The target was DNA-3-methyladenine glycosylase III from Thermovirga.

Target sequence: MPSILDIYGALLNYWGPQNWWPGETTDEICIGAILTQNTNWSNVEKALMNLKRKGLLSISSIASAPKEIIEECLKPAGTYRRKALYLMDFSKQVISQLGCIEKLFTLGPNKARKWLLKQKGIGPETADSILCYGGNFPLLVIDAYTLRLGKRMGWLSPEINSYDKAQEELQLYLPKDPKVLGEFHALIVKHSKEICRKKPRCSMCFMMPCCNAVKDAQI

Starting binder sequence: MKLKDYLKKFSKKFKKAAKEFLKIFKDFNLTPKEFSKEAYKYFKERGYSLKSAQSFLFAYFLYRP

Structure prediction before any mutation:
Amino acid sequence: MPSILDIYGALLNYWGPQNWWPGETTDEICIGAILTQNTNWSNVEKALMNLKRKGLLSISSIASAPKEIIEECLKPAGTYRRKALYLMDFSKQVISQLGCIEKLFTLGPNKARKWLLKQKGIGPETADSILCYGGNFPLLVIDAYTLRLGKRMGWLSPEINSYDKAQEELQLYLPKDPKVLGEFHALIVKHSKEICRKKPRCSMCFMMPCCNAVKDAQI
Amino acid sequence: MKLKDYLKKFSKKFKKAAKEFLKIFKDFNLTPKEFSKEAYKYFKERGYSLKSAQSFLFAYFLYRP
Repeated sequence: MPSILDIYGALLNYWGPQNWWPGETTDEICIGAILTQNTNWSNVEKALMNLKRKGLLSISSIASAPKEIIEECLKPAGTYRRKALYLMDFSKQVISQLGCIEKLFTLGPNKARKWLLKQKGIGPETADSILCYGGNFPLLVIDAYTLRLGKRMGWLSPEINSYDKAQEELQLYLPKDPKVLGEFHALIVKHSKEICRKKPRCSMCFMMPCCNAVKDAQI
Repeated sequence: MKLKDYLKKFSKKFKKAAKEFLKIFKDFNLTPKEFSKEAYKYFKERGYSLKSAQSFLFAYFLYRP
């Protein structure tokens, strides 16, 4: 049976590089990670463009901007009043406590993650996205797609629902390399959206020979 | 495991068909989705199962650079 790392390579060969997280700066990555909660990326892109057009696509500019302007920019991302509150509070805390976001990444992984988790509106998925994609920490982001695909492939126990346990179990089989872990997360999302959906398109899935979920149903 | 070792699990007849498929599409600029579609079609037309075509594709993407 191929390893999980081998499957990562096969997914990369099939889908190609996903170029996650799109953004020119670490600030953009953090802002995007906060905005993408409970919405799709196309909506986040619109909100990021609105911020950019107003000169507000940075943590420092958001920290000092009028609330109403931020709210207007974020309308495409949904729940925009709550997201504006969280994003502005996060930005003010970065400026007052750290000076800049890059300072966060000098605290070491445990302290950086704890700091992020104390911020309103930031859960483990968002925190690890910022750390992996923004800070180059070797953390696999565990979202609903990762849990579903991992259970279907047999990488994770069907009963697992703990974020930290799923992350630990998958990371045992993967290099401690943020490029690999970030790309694997992106490839899992791509495959889950295109092929291994809620109603999976198993007849189109090249991973069927090693899929535990399919072994009971196919041919 | 190497592609060669994985392919040993297949019949001599299937391995020959797989090599012929690769020769036909070797120089085409097909996306992975297009390549997969052609492989499913090629093997189905020659009486092979969906599982056989998927096993070929799995090996191809697992070991293809």

All structures were computed, and the binding outcomes drawn from them are predictions that have not been checked by experiment.

## Candidate 1: Leu57Phe

Leu57Phe enlarged a residue in binder helix 4 that only grazed target Phe206. The binder bearing this swap was predicted to bind far worse than the starting design, which remained the incumbent. No reliable complex emerged, so the contacts offered no explanation, although the ring may have been too bulky for the site.

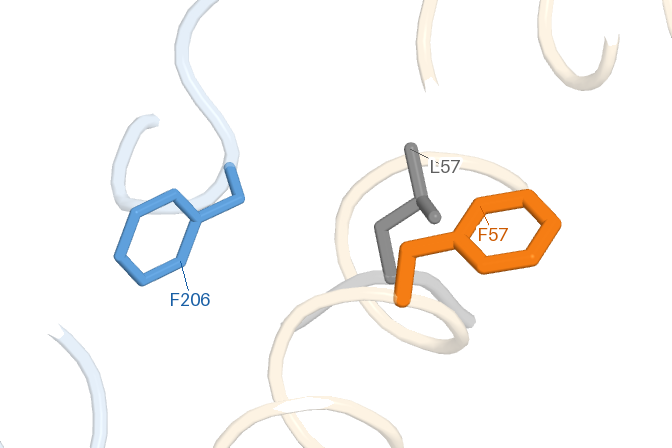
Leu57Phe beside target Phe206, with the old side chain in gray, the new one in orange and the target in blue. The close-ups each come from a single predicted structure, whose polar contacts are dashed; only those that persist from model to model count as bonds in the text.

## Candidate 2: Phe61Ile and Leu62Gln

Phe61Ile and Leu62Gln altered neighbors in helix 4. Phe61 had rested against target Asn13, Tyr14 and Phe206, its backbone hydrogen-bonded to Asn13, while Leu62 had touched target Pro2 and Asp6. Per the model, the pair probably impaired recognition severely and was discarded. The binder could not be placed with confidence. Losing the aromatic ring, making position 62 polar, or both could have weakened packing.

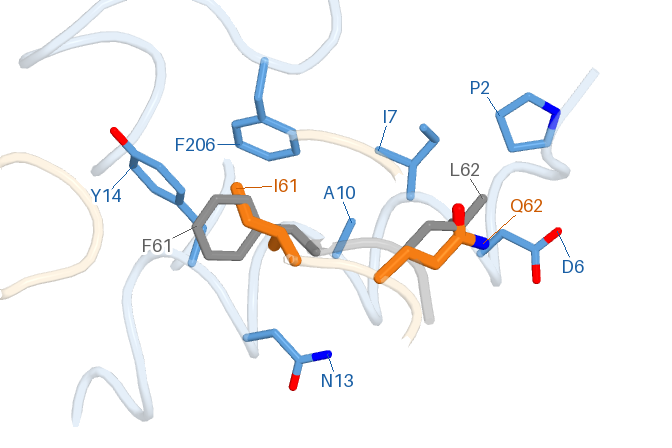
Phe61Ile and Leu62Gln with target Pro2, Asp6, Asn13, Tyr14 and Phe206.

## Candidate 3: Gln54Leu and Phe61Asn

Gln54Leu replaced a helix 4 residue that hydrogen-bonded to the target backbone at Cys202 and Cys205 and lay against Met208 and Pro209. Phe61Asn replaced the ring beside target Tyr14 and Phe206. Benchmarked against the incumbent, the variant ranked far lower for predicted binding and was dropped. Its binding mode was unresolved. Leucine cannot form side-chain hydrogen bonds and asparagine offers little nonpolar surface, so either swap could have contributed.

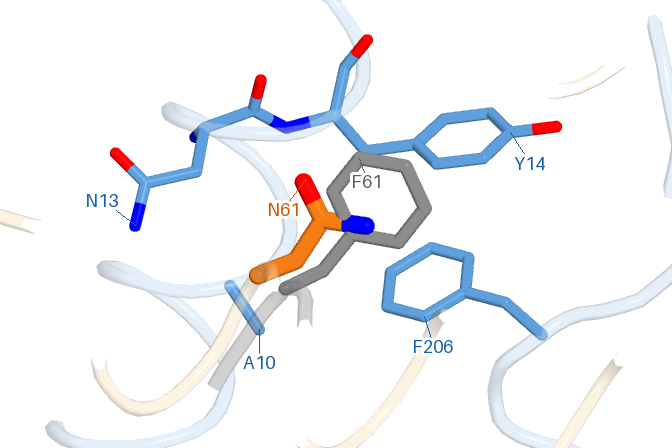
Phe61Asn with target Ala10, Asn13, Tyr14 and Phe206.

## Candidate 4: Gln54His

Gln54His exchanged the amide that bonded to target Cys202 and Cys205 for an imidazole. The sequence containing it was predicted to bind much more loosely and was not kept. No dependable complex was obtained. Histidine can form hydrogen bonds, but its rigid ring may have fitted poorly against this stretch of backbone.

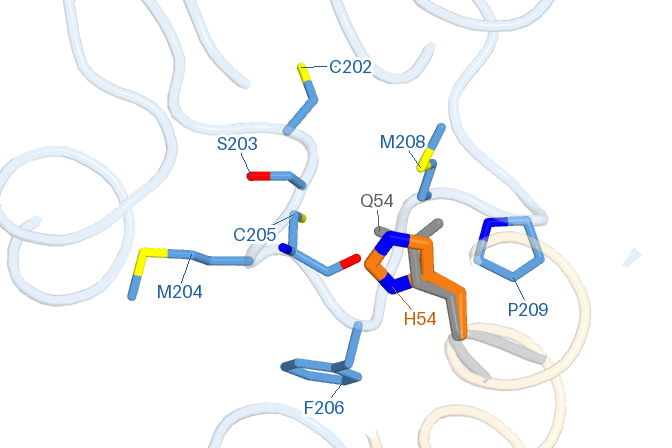
Gln54His with target Cys202 through Phe206, Met208 and Pro209.

## Candidate 5: Tyr40Phe and Gln54Pro

Tyr40Phe removed the hydroxyl from a helix 3 residue that brushed target Ser203 through Phe206, and Gln54Pro replaced the amide bonded to the nearby target backbone. The binder bearing both was expected to adhere far worse than the incumbent, which stood. Its position on the target was uncertain. Proline cannot donate a hydrogen bond and may have distorted helix 4, although its effect was not isolated.

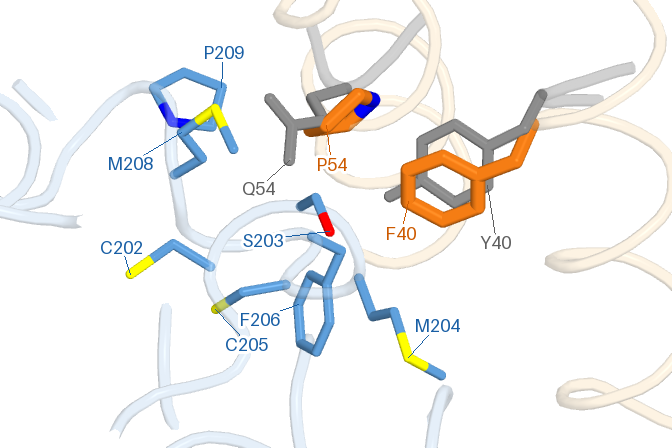
Gln54Pro and Tyr40Phe with target Cys202 through Phe206, Met208 and Pro209.

## Candidate 6: Tyr40Arg and Lys51Tyr

Tyr40Arg and Lys51Tyr changed two lightly engaged residues. Tyr40 had skimmed target Ser203 through Phe206, and Lys51, in helix 4, had just reached target Ile219. Per the model, the pair probably enhanced recognition greatly, and this candidate became the incumbent.

Arg40 hydrogen-bonded to the backbone of target Ser203 and Met204 and leaned on Met204, while Tyr51 covered target Met208 and Pro209. Elsewhere, binder Leu50 gained contact with Met208, and binder Phe58 lost Pro209. Binder Arg64 now bonded to the backbone of target Asn13, having previously engaged that residue through its own backbone. Arginine suits the exposed carbonyls at a helix end, and an aromatic ring suits methionine and proline, so both swaps plausibly helped.

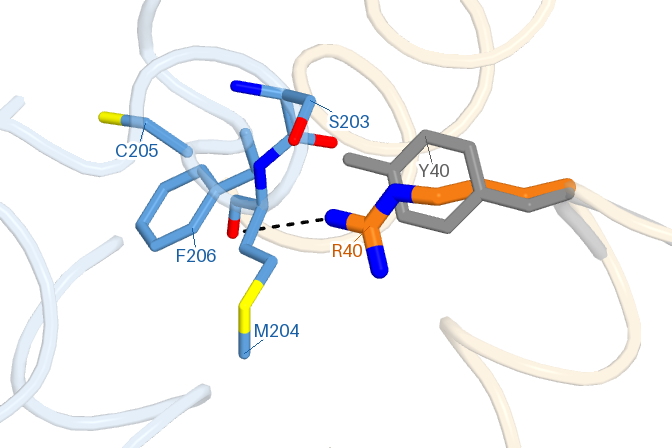
Tyr40Arg with target Ser203, Met204, Cys205 and Phe206.

## Candidate 7: Tyr51Ile and Phe58Val

Tyr51Ile and Phe58Val replaced two helix 4 rings with branched aliphatic groups. Tyr51 had contacted target Met208 and Pro209, and Phe58 had sat among target Pro2, Ile7, Phe206, Met207 and Cys210. Against the incumbent, the variant ranked lower for computed binding and was set aside. Ile51 retained only Met208 and Val58 only Phe206, suggesting that the smaller side chains left nonpolar surface uncovered.

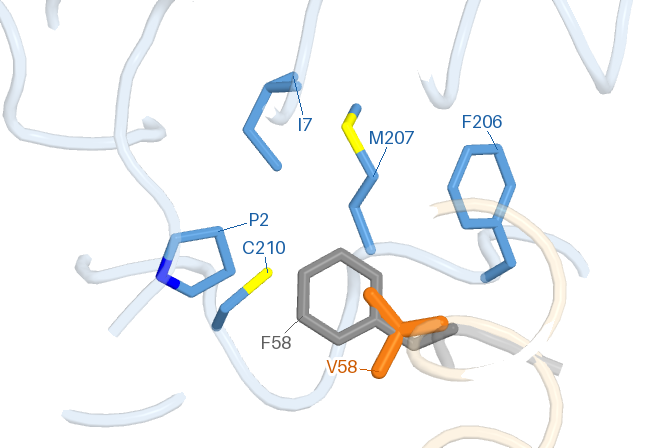
Phe58Val with target Pro2, Ile7, Phe206, Met207 and Cys210.

## Candidate 8: Phe61Leu

Phe61Leu replaced the ring lying against target Ala10, Asn13, Tyr14 and Phe206. The resulting sequence bound more loosely in the model, so Phe61 was retained. Leu61 kept the same partners and the backbone hydrogen bond to Asn13, but binder Phe58 lost target Met207 and binder Arg64 lost its hold on Asn13. The ring may therefore have helped seat the surrounding segment in a way that a smaller hydrophobic group could not.

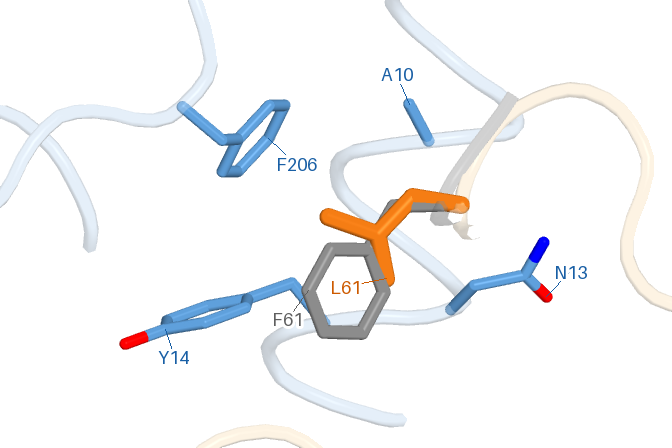
Phe61Leu with target Ala10, Asn13, Tyr14 and Phe206.

## Candidate 9: Arg40Tyr and Leu50Phe

Arg40Tyr restored the original residue where arginine had bonded to target Ser203 and Met204. Leu50Phe enlarged a helix 4 residue touching target Ser203 and Met208. The binder bearing these swaps was predicted to hold the target far worse than the incumbent and was rejected. No credible arrangement was found. Loss of the arginine hydrogen bonds and crowding at position 50 were both possible causes.

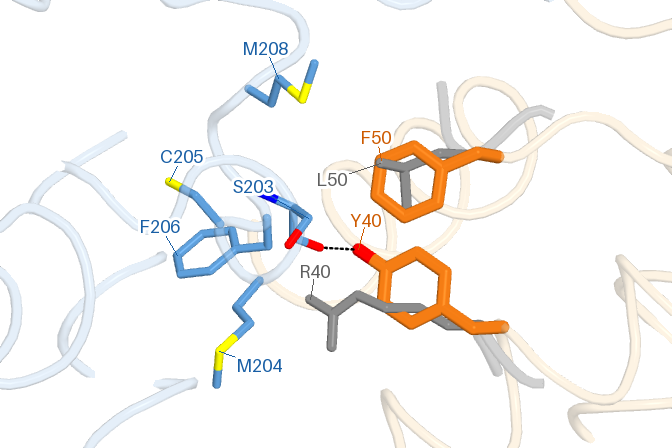
Arg40Tyr and Leu50Phe with target Ser203 through Phe206 and Met208.

## Candidate 10: Leu50Tyr and Phe61Ser

Leu50Tyr introduced a ring where leucine had met target Ser203 and Met208, and Phe61Ser removed the one beside target Ala10, Asn13, Tyr14 and Phe206. According to the model, recognition was probably much impaired, and neither swap was carried forward. The complex was poorly defined. Serine likely gave up most of the packing at position 61, while tyrosine may have been too large at position 50.

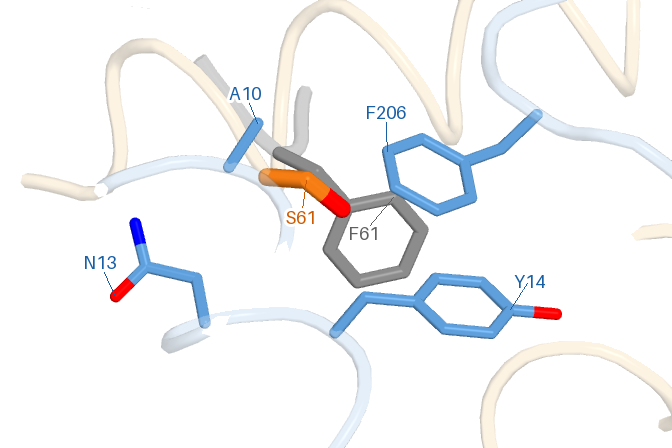
Phe61Ser with target Ala10, Asn13, Tyr14 and Phe206.

## Candidate 11: Gln54Asn

Gln54Asn shortened a side chain that, in the incumbent, bonded to the backbone of target Cys202, Ser203 and Cys205 and touched Met208 and Pro209. The variant ranked about equally for predicted binding, and Gln54 stayed. Asn54 kept the bond to Ser203 and both packing partners, and added contact with target Phe206. A shorter amide apparently sufficed, perhaps because the new packing offset the lost bonds.

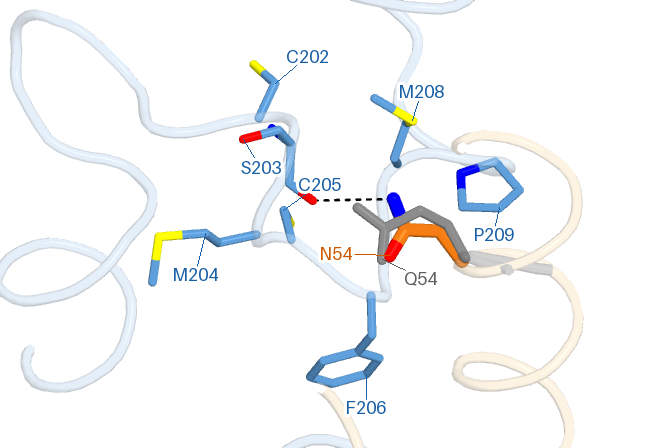
Gln54Asn with target Cys202 through Phe206, Met208 and Pro209.

## Candidate 12: Met1Ser

Met1Ser changed the binder's first residue, which lay in a loop and made no persistent contact with the target. The sequence containing it was predicted to bind more tightly and became the incumbent. Ser1 had no lasting contact either, so the interface did not explain the gain.

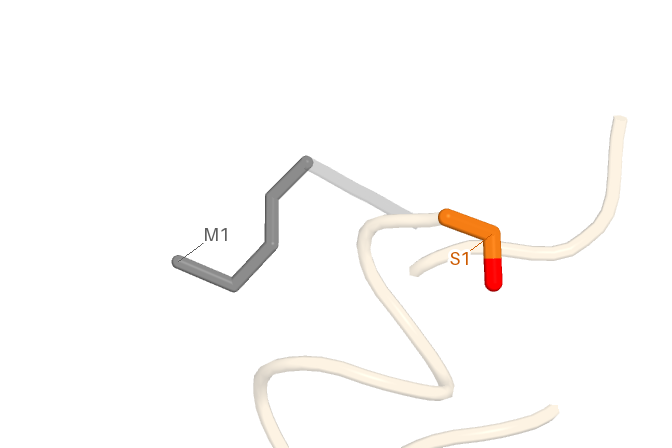
Met1Ser, with the previous binder superimposed on the new pose and no target residue near enough to draw.

## Candidate 13: Tyr51Ile and Phe58Tyr

Tyr51Ile replaced the ring over target Met208 and Pro209, while Phe58Tyr added a hydroxyl to the ring among target Pro2, Ile7, Phe206, Met207 and Cys210. The binder bearing both was computed to bind far worse than the incumbent and was dropped.

Ile51 again held only Met208. Tyr58 lost target Ile7 and Met207, gained Pro209 and kept its other partners. The decline was steeper than when Tyr51Ile accompanied Phe58Val, which suggested that this nonpolar site accommodated a hydroxyl poorly, although the incumbents in the two comparisons differed at position 1.

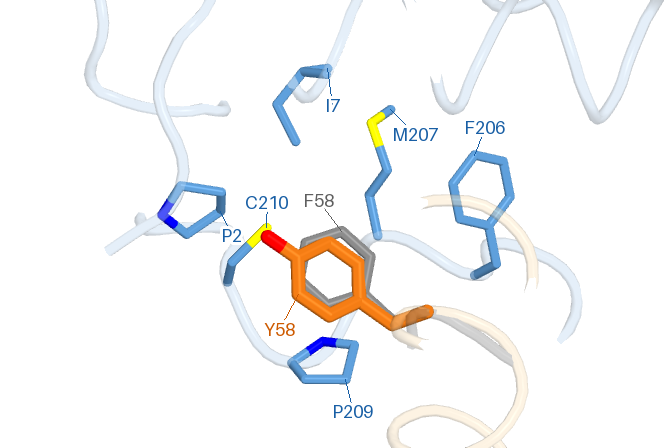
Phe58Tyr with target Pro2, Ile7, Phe206, Met207, Pro209 and Cys210.

## Candidate 14: Gln54Thr

Gln54Thr put a short, branched side chain in place of the amide bonded to target Cys202, Ser203 and Cys205. Per the model, the swap probably impaired recognition, and the incumbent stood. Thr54 touched target Phe206, Met208 and Pro209 but formed no hydrogen bond to the target, and binder Tyr51 lost Met208. Asn54 had shown the same packing partners without a penalty, pointing to the missing backbone bond as a likely cause.

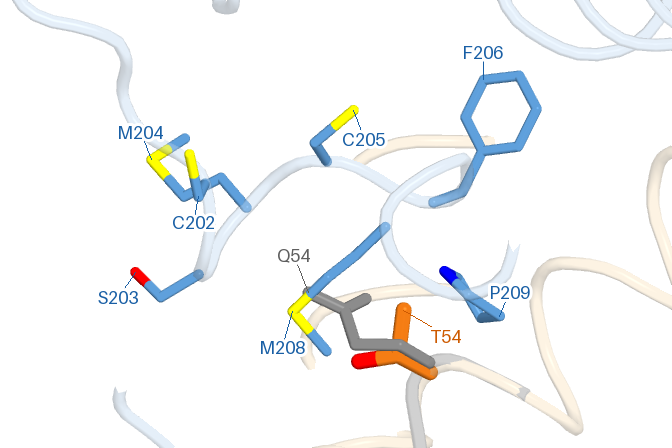
Gln54Thr with target Cys202 through Phe206, Met208 and Pro209.

## Candidate 15: Lys15Gln and Arg64Lys

Lys15Gln altered a helix 2 residue with no stable target contact. Arg64Lys altered a loop residue that lay against target Asn13 and bonded to its backbone. Benchmarked against the incumbent, the variant ranked higher for predicted binding and replaced it. Gln15 remained unengaged, while Lys64 still touched Asn13 but bonded to it through its own backbone. This small rearrangement did not clearly account for the gain, which could not be assigned to either swap.

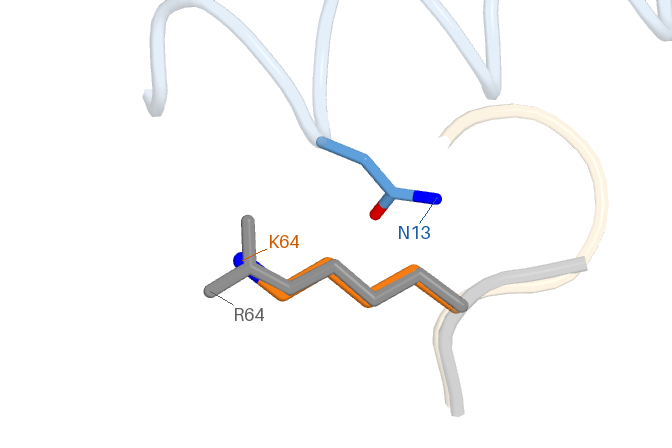
Arg64Lys with target Asn13.

## Candidate 16: Phe61Asp and Leu62Tyr

Phe61Asp placed a carboxylate where the ring had met target Ala10, Asn13, Tyr14 and Phe206. Leu62Tyr enlarged the residue against target Pro2, Asp6 and Ala10. The sequence containing both was predicted to bind far more loosely and was not adopted. No trustworthy binding mode emerged. Burying a charge in place of phenylalanine would likely be costly, and the added bulk at position 62 may have compounded the loss.

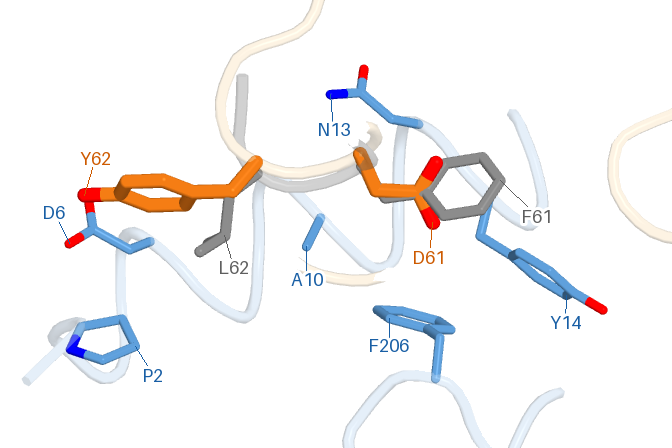
Leu62Tyr and Phe61Asp, superimposed on the earlier design's pose, with target Pro2, Asp6, Ala10, Asn13, Tyr14 and Phe206.

## Final design and interface preferences

The best design was candidate 15, which carried Met1Ser, Lys15Gln, Tyr40Arg, Lys51Tyr and Arg64Lys. It ranked far above the starting binder for predicted binding, and its interface was modeled with confidence.

Final binder sequence: SKLKDYLKKFSKKFQKAAKEFLKIFKDFNLTPKEFSKEARKYFKERGYSLYSAQSFLFAYFLYKP

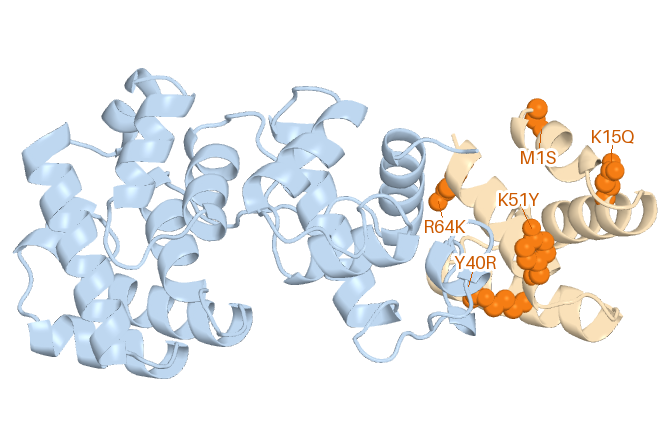
The final complex, with the target in pale blue, the binder in pale orange and side chains that differ from the start as orange spheres.

The predictions favored a binder whose helix 4 presented a largely nonpolar face to the target's N-terminal region and its Phe206 to Cys210 loop. Phenylalanine was preferred at binder positions 58 and 61, alongside leucine at 50 and 62 and a tyrosine at 51 over target Met208 and Pro209. Of these positions, only 61 was tested alone.

They also favored hydrogen-bond donors facing the target backbone from Cys202 to Cys205: arginine at binder position 40, whose benefit was seen together with Tyr51, and glutamine or asparagine at 54. At the other end of the site, binder Pro32, which was never varied, rested on target Tyr14, and binder Lys64 engaged target Asn13.

Designs were predicted to fare worse with smaller or polar residues at 61, any tested residue lacking an amide side chain at 54, or phenylalanine at 57. Paired swaps further argued against valine or tyrosine at 58, isoleucine at 51, aromatic rings at 50, and glutamine or tyrosine at 62.